Biochemist: The target is the Mth938-like domain-containing protein from Caldichromatium japonicum.

Target sequence: MKFAEIEQTEGHLVEAHGPGWVRISGQRYTQGLILTPAEIVSPWGPACASELDLEHLLDLTRFAPEVILIGTGQTTALLDPLLQAPFIQQRIGVEWMTTAAACRTYNILVAEGRRVVAALIID

Starting nanobody, numbered sequentially: QVQLQESGGGLVQPGGSLRLSCAASGSNLRILIMGWYRQAPGKQREQVATILITGNANYADSVKGRFTISRDNAKNTVYLQMNSLKPEDTAVYYCNAIYAVSKKSSDESWGQGTQVTVSS

This is the structural model for those sequences.
């Protein structure tokens, strides 16, 4: 699926995505990545959502997010709710969804001025 | 099981300072979050400050600018520097730790508490 052409904004936004890939700021990514308006970190993370652990989520806190979005790949993976527990205490939201949904949600939250970090598993 | 030991409480005049310490002990410790909570008589326990193993800190609005939380990960110890103390800061202060029990799960431990009294 491709989004409509996005007006030039400051920072990284998702331009398009499909099975096995995401395009951000003119570049196509096929490996897992961290996405913020300021930077993209690739490769990052596990090959599949079932391998996500506390260390992966802790790494994301270095961006000081209000919300962490986890794109779990082409289908929604069930993540252990215990993974959220430490972050709730820090008032950090952790949401997981398909990578396609995470791309759309990320763009919306950035447009709303929220501090968001997206961790996208690409399978 | 993780054991927490607080120290540094006491009596201080308004405007004064105190520094609280809390050391965690136990086997195979990985303390993901450490923090301070307080409970005044007749009130519910409230969060004062927390700090992740990465160093990211969060503060209650009532203490921002006056209190500073820090941690020494090598010693599994958290500190609370309390400056410009006010009578409303009078409470029992409790140390809290969230620690890893597996790659995907954590558990919680509480200290016994240390009294802070701010009065003239």
């Amino acid at each position: 699926m491709k989004f409509a052409e996005i007006e030039q904004t400051e920072g990284h936004l998702v331009e398009a995505h499909g099975p096995g890939w995401v395009r951000i700021s003119g570049q196509r990514y096929t490996q897992g990545l961290i996405l913020t308006p300021a930077e993209i970190v690739s490769p990052w993370g596990p090959a599949c959502a079932s391998e996500l652990d506390l260390e992966h989520l802790l790494d994301l806190t270095r961006f000081a997010p209000e919300v962490i979005l986890i794109g779990t790949g082409q289908t929604t993976a069930l993540l252990d709710p215990l993974l959220q527990a430490p972050f709730i205490q820090q008032r950090i939201g952790v949401e997981w969804m398909t990578t396609a949904a995470a791309c759309r949600t990320y763009n919306i939250l950035v447009a709303e001025g929220r501090r968001v970090v997206a961790a996208l598993i690409i399978d | 099981q993780v054991q927490l030991q607080e120290s540094g409480g006491g009596l201080v005049q308004p405007g004064g300072s105190l520094r609280l310490s809390c050391a965690a002990s136990g086997s195979n410790l990985r303390i993901l979050i450490m923090g301070w909570y307080r409970q005044a008589p007749g009130k519910q326990r409230e969060q004062v400050a927390t700090i992740l193993i990465t160093g990211n800190a969060n503060y209650a609005d009532s203490v921002k600018g006056r209190f500073t939380i820090s941690r020494d990960n090598a010693k599994n110890t958290v500190y609370l520097q309390m400056n410009s103390l006010k009578p409303e800061d009078t409470a029992v202060y409790y140390c809290n730790a969230i620690y890893a029990v597996s790659k995907k799960s954590s558990d919680e431990s509480w200290g016994q508490g240390t009294q802070v009294t701010v009065s003239s």

Structural biologist: Every structure and outcome here is a computer prediction, and none comes from a laboratory measurement.

Biochemist: What does S106T do in the nanobody's CDR3?

Structural biologist: It is expected to help, and becomes the parent sequence. Ser106 only grazes the target's Leu82 and Pro86, whereas threonine rests against target Leu54. Its added methyl group probably suits this nonpolar patch. Elsewhere, binder Gln47 gains a hydrogen bond to the backbone of target Gln89.

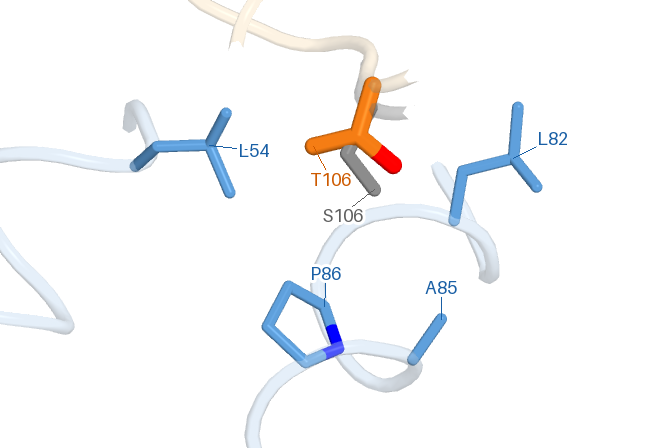
S106T beside target Leu54, Leu82, Ala85 and Pro86, with the old side chain gray, the new one orange and target residues blue. Each close-up shows one of several predicted models, with close polar atoms joined by dashes; the discussion ignores those that don't recur across predictions.

Biochemist: And L52D, in CDR2?

Structural biologist: That is expected to hurt, so Leu52 stays. Leucine lies against target Thr61 and Gln90, while the aspartate version cannot be placed reliably. A short, charged side chain is probably a poor substitute for that nonpolar packing.

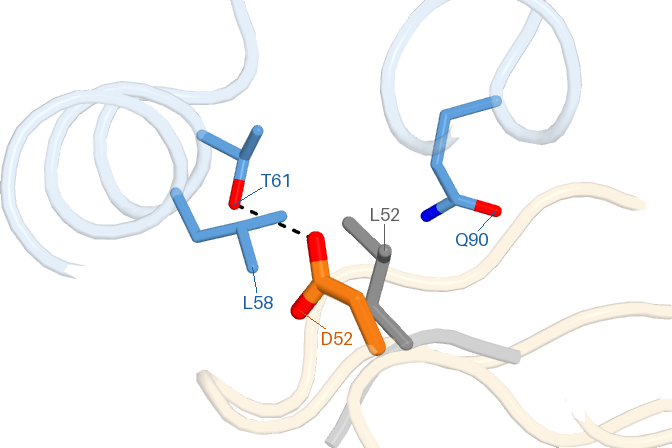
L52D with target Leu58, Thr61 and Gln90.

Biochemist: How does I98T in CDR3 fare?

Structural biologist: It should help, and is carried forward. Isoleucine leans on target Gln89, which the smaller threonine hardly reaches, and binder Ile33 now meets that glutamine. The contacts do not clearly explain the gain.

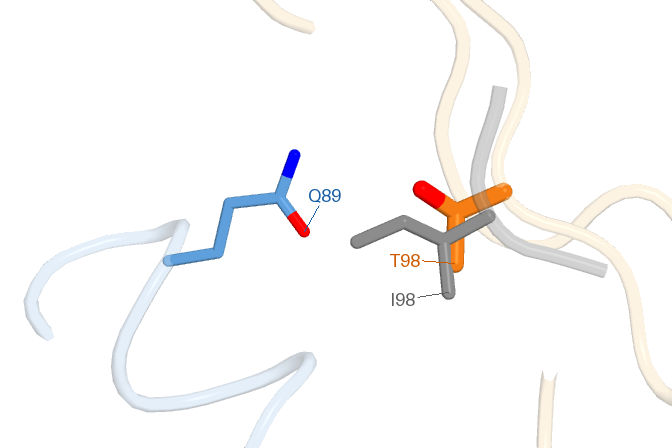
I98T next to target Gln89.

Biochemist: What about T106R?

Structural biologist: Expect it to hurt badly. In this parent sequence Thr106 lightly brushes target Leu54 and Pro86, and with arginine no dependable complex emerges. A long, charged side chain seems ill suited to that nonpolar spot, so threonine remains.

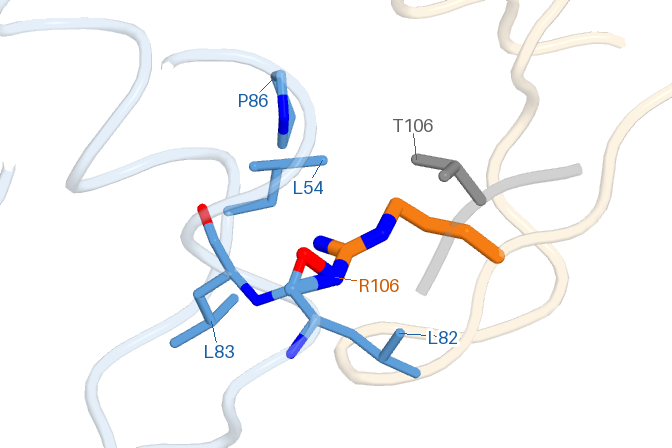
T106R among target Leu54, Leu82, Leu83 and Pro86.

Biochemist: What happens with I33Q in CDR1?

Structural biologist: Little change is expected, and the mutation is not kept. Isoleucine sits against target Pro86 and Gln89. Glutamine preserves that packing, extends it to Gln90, and hydrogen bonds to both target glutamines and the Pro86 backbone. Those bonds may only repay the cost of taking an amide out of water.

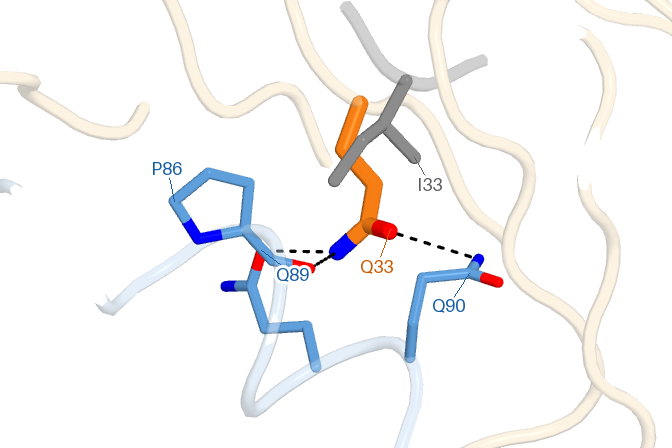
I33Q with target Pro86, Gln89 and Gln90.

Biochemist: Suppose I51H and L52Q go into CDR2 together?

Structural biologist: The pair is expected to hurt severely and is dropped. Beforehand, Ile51 skims target Gln90 and Leu52 presses against Thr61 and Gln90; afterwards, the binding arrangement is uncertain. Losing nonpolar character at 52 would fit the aspartate result, but the histidine could also be responsible.

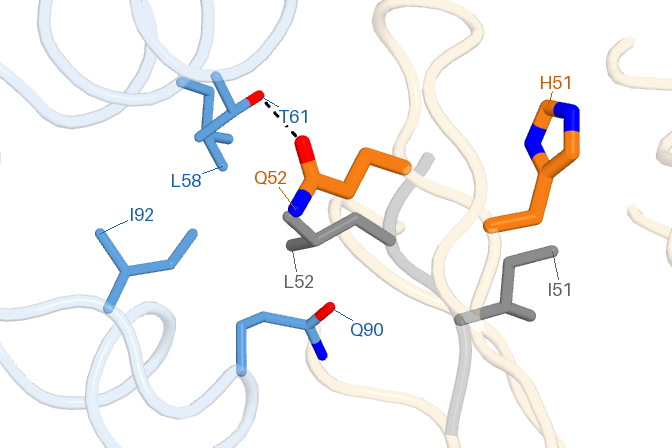
I51H and L52Q near target Leu58, Thr61, Gln90 and Ile92.

Biochemist: Where does I33L lead?

Structural biologist: It is expected to help, and joins the parent sequence. Leucine meets the same target residues as isoleucine, Pro86 and Gln89. Around it, binder Leu32 and Thr98 gain contact with target Pro86, and binder Ser105 with target Leu82. Moving the side chain's branch point may let the loops settle more snugly.

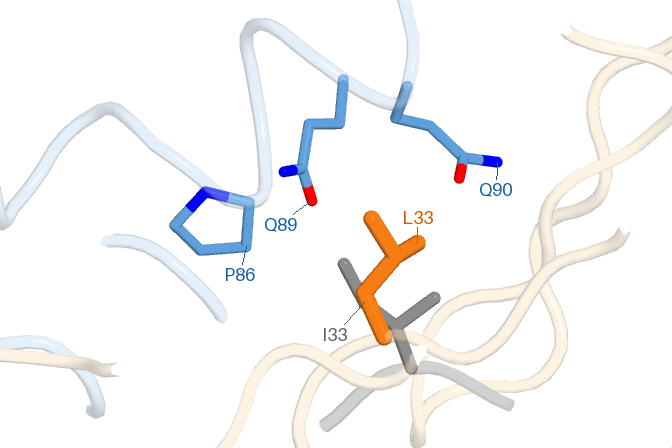
I33L against target Pro86, Gln89 and Gln90.

Biochemist: And the CDR3 mutation S105K?

Structural biologist: This candidate looks neutral, so serine stays. Ser105 touches target Leu82, while lysine reaches Asp80 instead. Despite their opposite charges, no salt bridge is predicted, and the mutation may simply trade one contact for another.

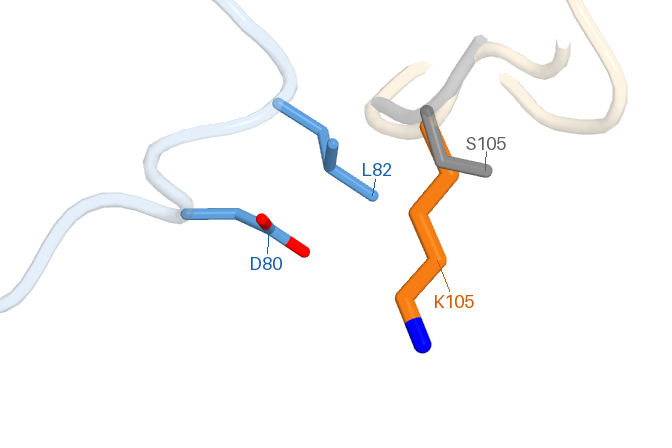
S105K near target Asp80 and Leu82.

Biochemist: What comes of E108Q, further along that loop?

Structural biologist: It is expected to help and is adopted. Both glutamate and glutamine make only glancing contact with target Gln89, and binder Asn58 loses its hydrogen bond to the backbone of target Gln90, so contacts don't account for the result. Shedding a negative charge might suit a target surface with several acidic residues.

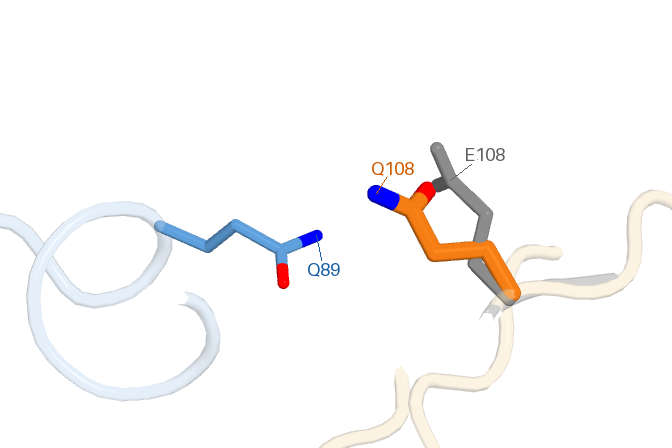
E108Q beside target Gln89.

Biochemist: How about N96F, at the base of CDR3?

Structural biologist: It should make no real difference, and Asn96 is retained. Asparagine scarcely meets target Gln89, whereas the phenylalanine ring lies against it. Binder Lys104 also gains contact with target Glu51, but binder Thr106 loses its packing against target Pro86, so gains and losses may cancel.

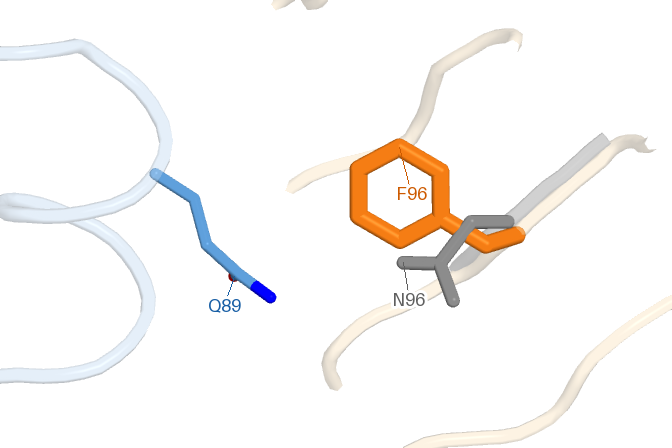
N96F with target Gln89.

Biochemist: What if L32I in CDR1 is combined with T98I?

Structural biologist: Together they are expected to help, and both enter the parent sequence. Binder residue 32 keeps target Pro86 and shifts from Leu54 to Leu58. Thr98, which by now touches target Pro86 and hydrogen bonds to Gln89, gives way to an isoleucine nestled against both. Framework Tyr37 gains a hydrogen bond to target Gln89. Neither mutation can take the credit alone, and since threonine was preferred earlier, the choice at 98 may depend on its neighbors.

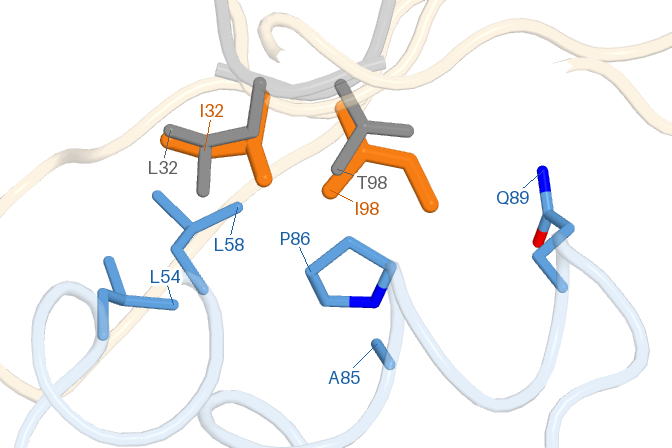
L32I and T98I with target Leu54, Leu58, Ala85, Pro86 and Gln89.

Biochemist: What is the effect of I51V?

Structural biologist: Essentially none is expected, and Ile51 stays. Both side chains are at the fringe of target Gln90, so trimming one carbon probably costs the interface little.

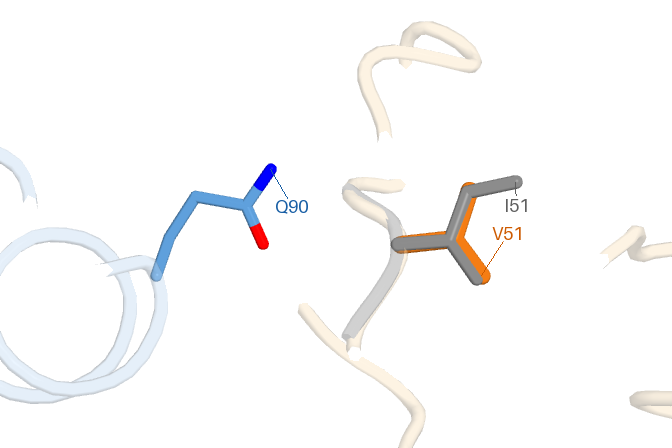
I51V near target Gln90.

Biochemist: And K103I, in CDR3?

Structural biologist: The prediction is about level with the parent sequence, which keeps its lysine. Either residue forms a backbone-to-backbone hydrogen bond with target Leu54, and isoleucine adds contact with Asp53. This position seems to work mainly through its backbone.

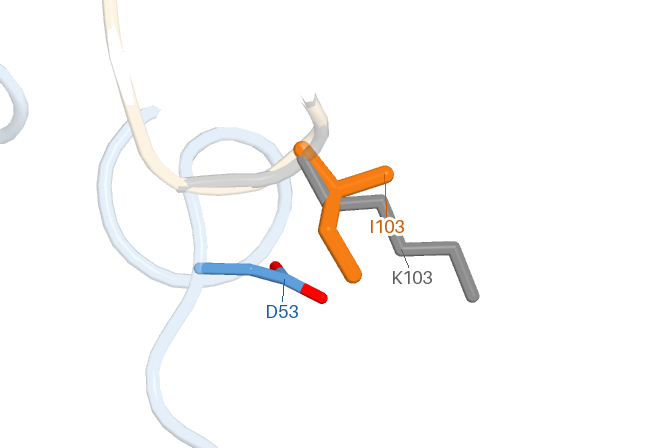
K103I beside target Asp53.

Biochemist: How does T106E compare?

Structural biologist: It is expected to hurt greatly and is set aside. In the current parent sequence, Thr106 fits against target Leu54 and Pro86 and hydrogen bonds to the Leu82 backbone. Glutamate touches Leu82 and Pro86 but loses both that bond and the Leu54 contact. Taken with arginine, this suggests the site disfavors long side chains of either charge.

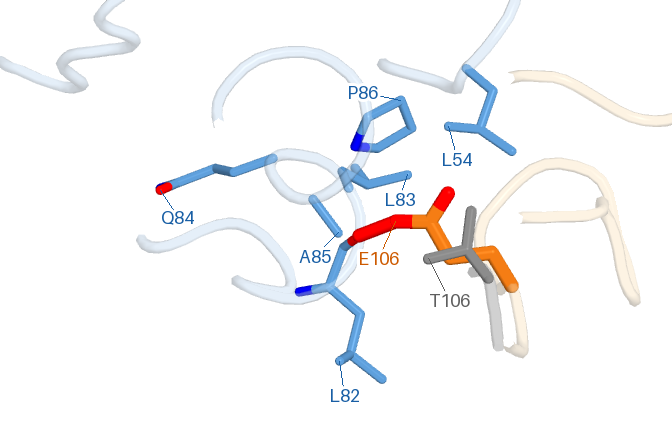
T106E among target Leu54, Leu82, Ala85 and Pro86.

Biochemist: What about T54W in CDR2, paired with K103I?

Structural biologist: That candidate is expected to hurt a lot, and neither mutation is kept. Thr54 only just reaches target Leu58 and Thr61. Tryptophan lies against Thr61 and Arg62 and hydrogen bonds to the Leu58 backbone, while binder Ile103 behaves as before. However, binder Gln47 loses its hydrogen bond to target Arg91, and binder Thr106 its packing with target Pro86. Since K103I alone is neutral, tryptophan is the likely cause, perhaps because its bulk shifts the nanobody.

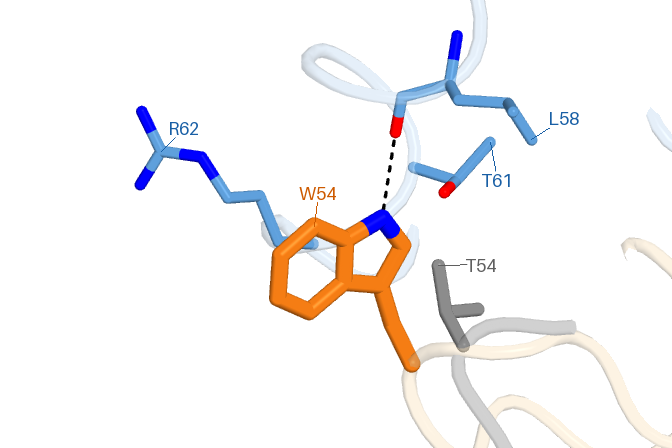
T54W with target Leu58, Thr61 and Arg62.

Biochemist: And L52F together with T106V?

Structural biologist: These are expected to hurt substantially, so the parent sequence stands. Phenylalanine keeps leucine's contacts with target Thr61 and Gln90 and spreads to Leu58, Pro86, Phe87 and Ile92. Valine still meets target Leu54, but loses Pro86 and lacks a hydroxyl to bond with the Leu82 backbone. Binder Leu33 and Gln47 also lose their contacts with target Gln90 and Arg91, respectively. Crowding by the ring, the missing hydroxyl or both could be responsible.

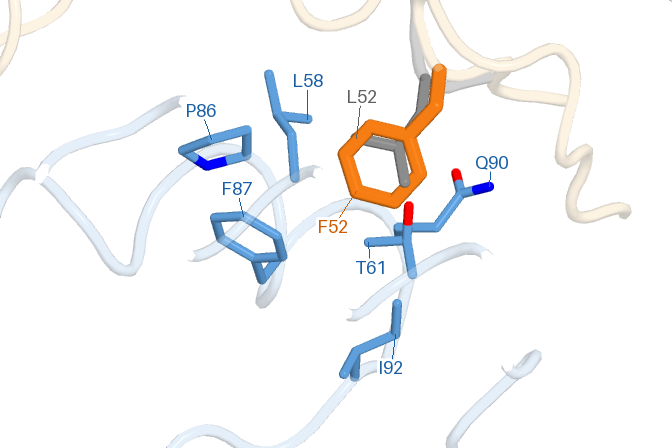
L52F among target Leu58, Thr61, Pro86, Phe87, Gln90 and Ile92.

Biochemist: Which design comes out best overall?

Structural biologist: The one carrying L32I, I33L, S106T and E108Q, with residue 98 back at its original isoleucine. It is predicted to be far better than the start, and its interface is modelled with confidence.

Final sequence: QVQLQESGGGLVQPGGSLRLSCAASGSNLRIILMGWYRQAPGKQREQVATILITGNANYADSVKGRFTISRDNAKNTVYLQMNSLKPEDTAVYYCNAIYAVSKKSTDQSWGQGTQVTVSS

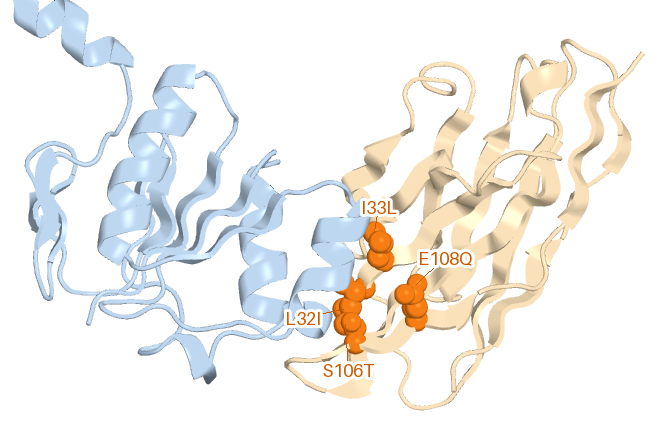
The final complex, with the target pale blue, the binder pale orange and side chains that differ from the start as orange spheres.

Biochemist: So what does this target want from a binder?

Structural biologist: The predictions favor medium-sized aliphatic side chains over its helical surface. Binder Ile32, Leu33 and Ile98 gather around target Pro86, Ile53 meets target Leu58, and Leu52 covers target Thr61 and Gln90. At binder position 106 they favor threonine, which is compact and combines nonpolar packing with a hydrogen bond to the target's Leu82 backbone.

Polar contacts surround this center, although most are not tested individually. Binder Tyr37, Gln47, Thr50 and Asn96 hydrogen bond to the target stretch from Gln89 to Arg91, and binder Arg30 forms a salt bridge with target Glu55. Binder Lys103 and Lys104 bond to the target backbone at Leu54 and Ser50. Neutral glutamine is preferred to glutamate at binder position 108, while positions 51, 96, 103 and 105 each tolerate a substitution without benefit.

The predictions argue against long, charged residues at binder position 106, aspartate at 52 and probably tryptophan at 54. They also give no reason to add contacts for their own sake, since a side chain that touches more of the target often leaves the design no better.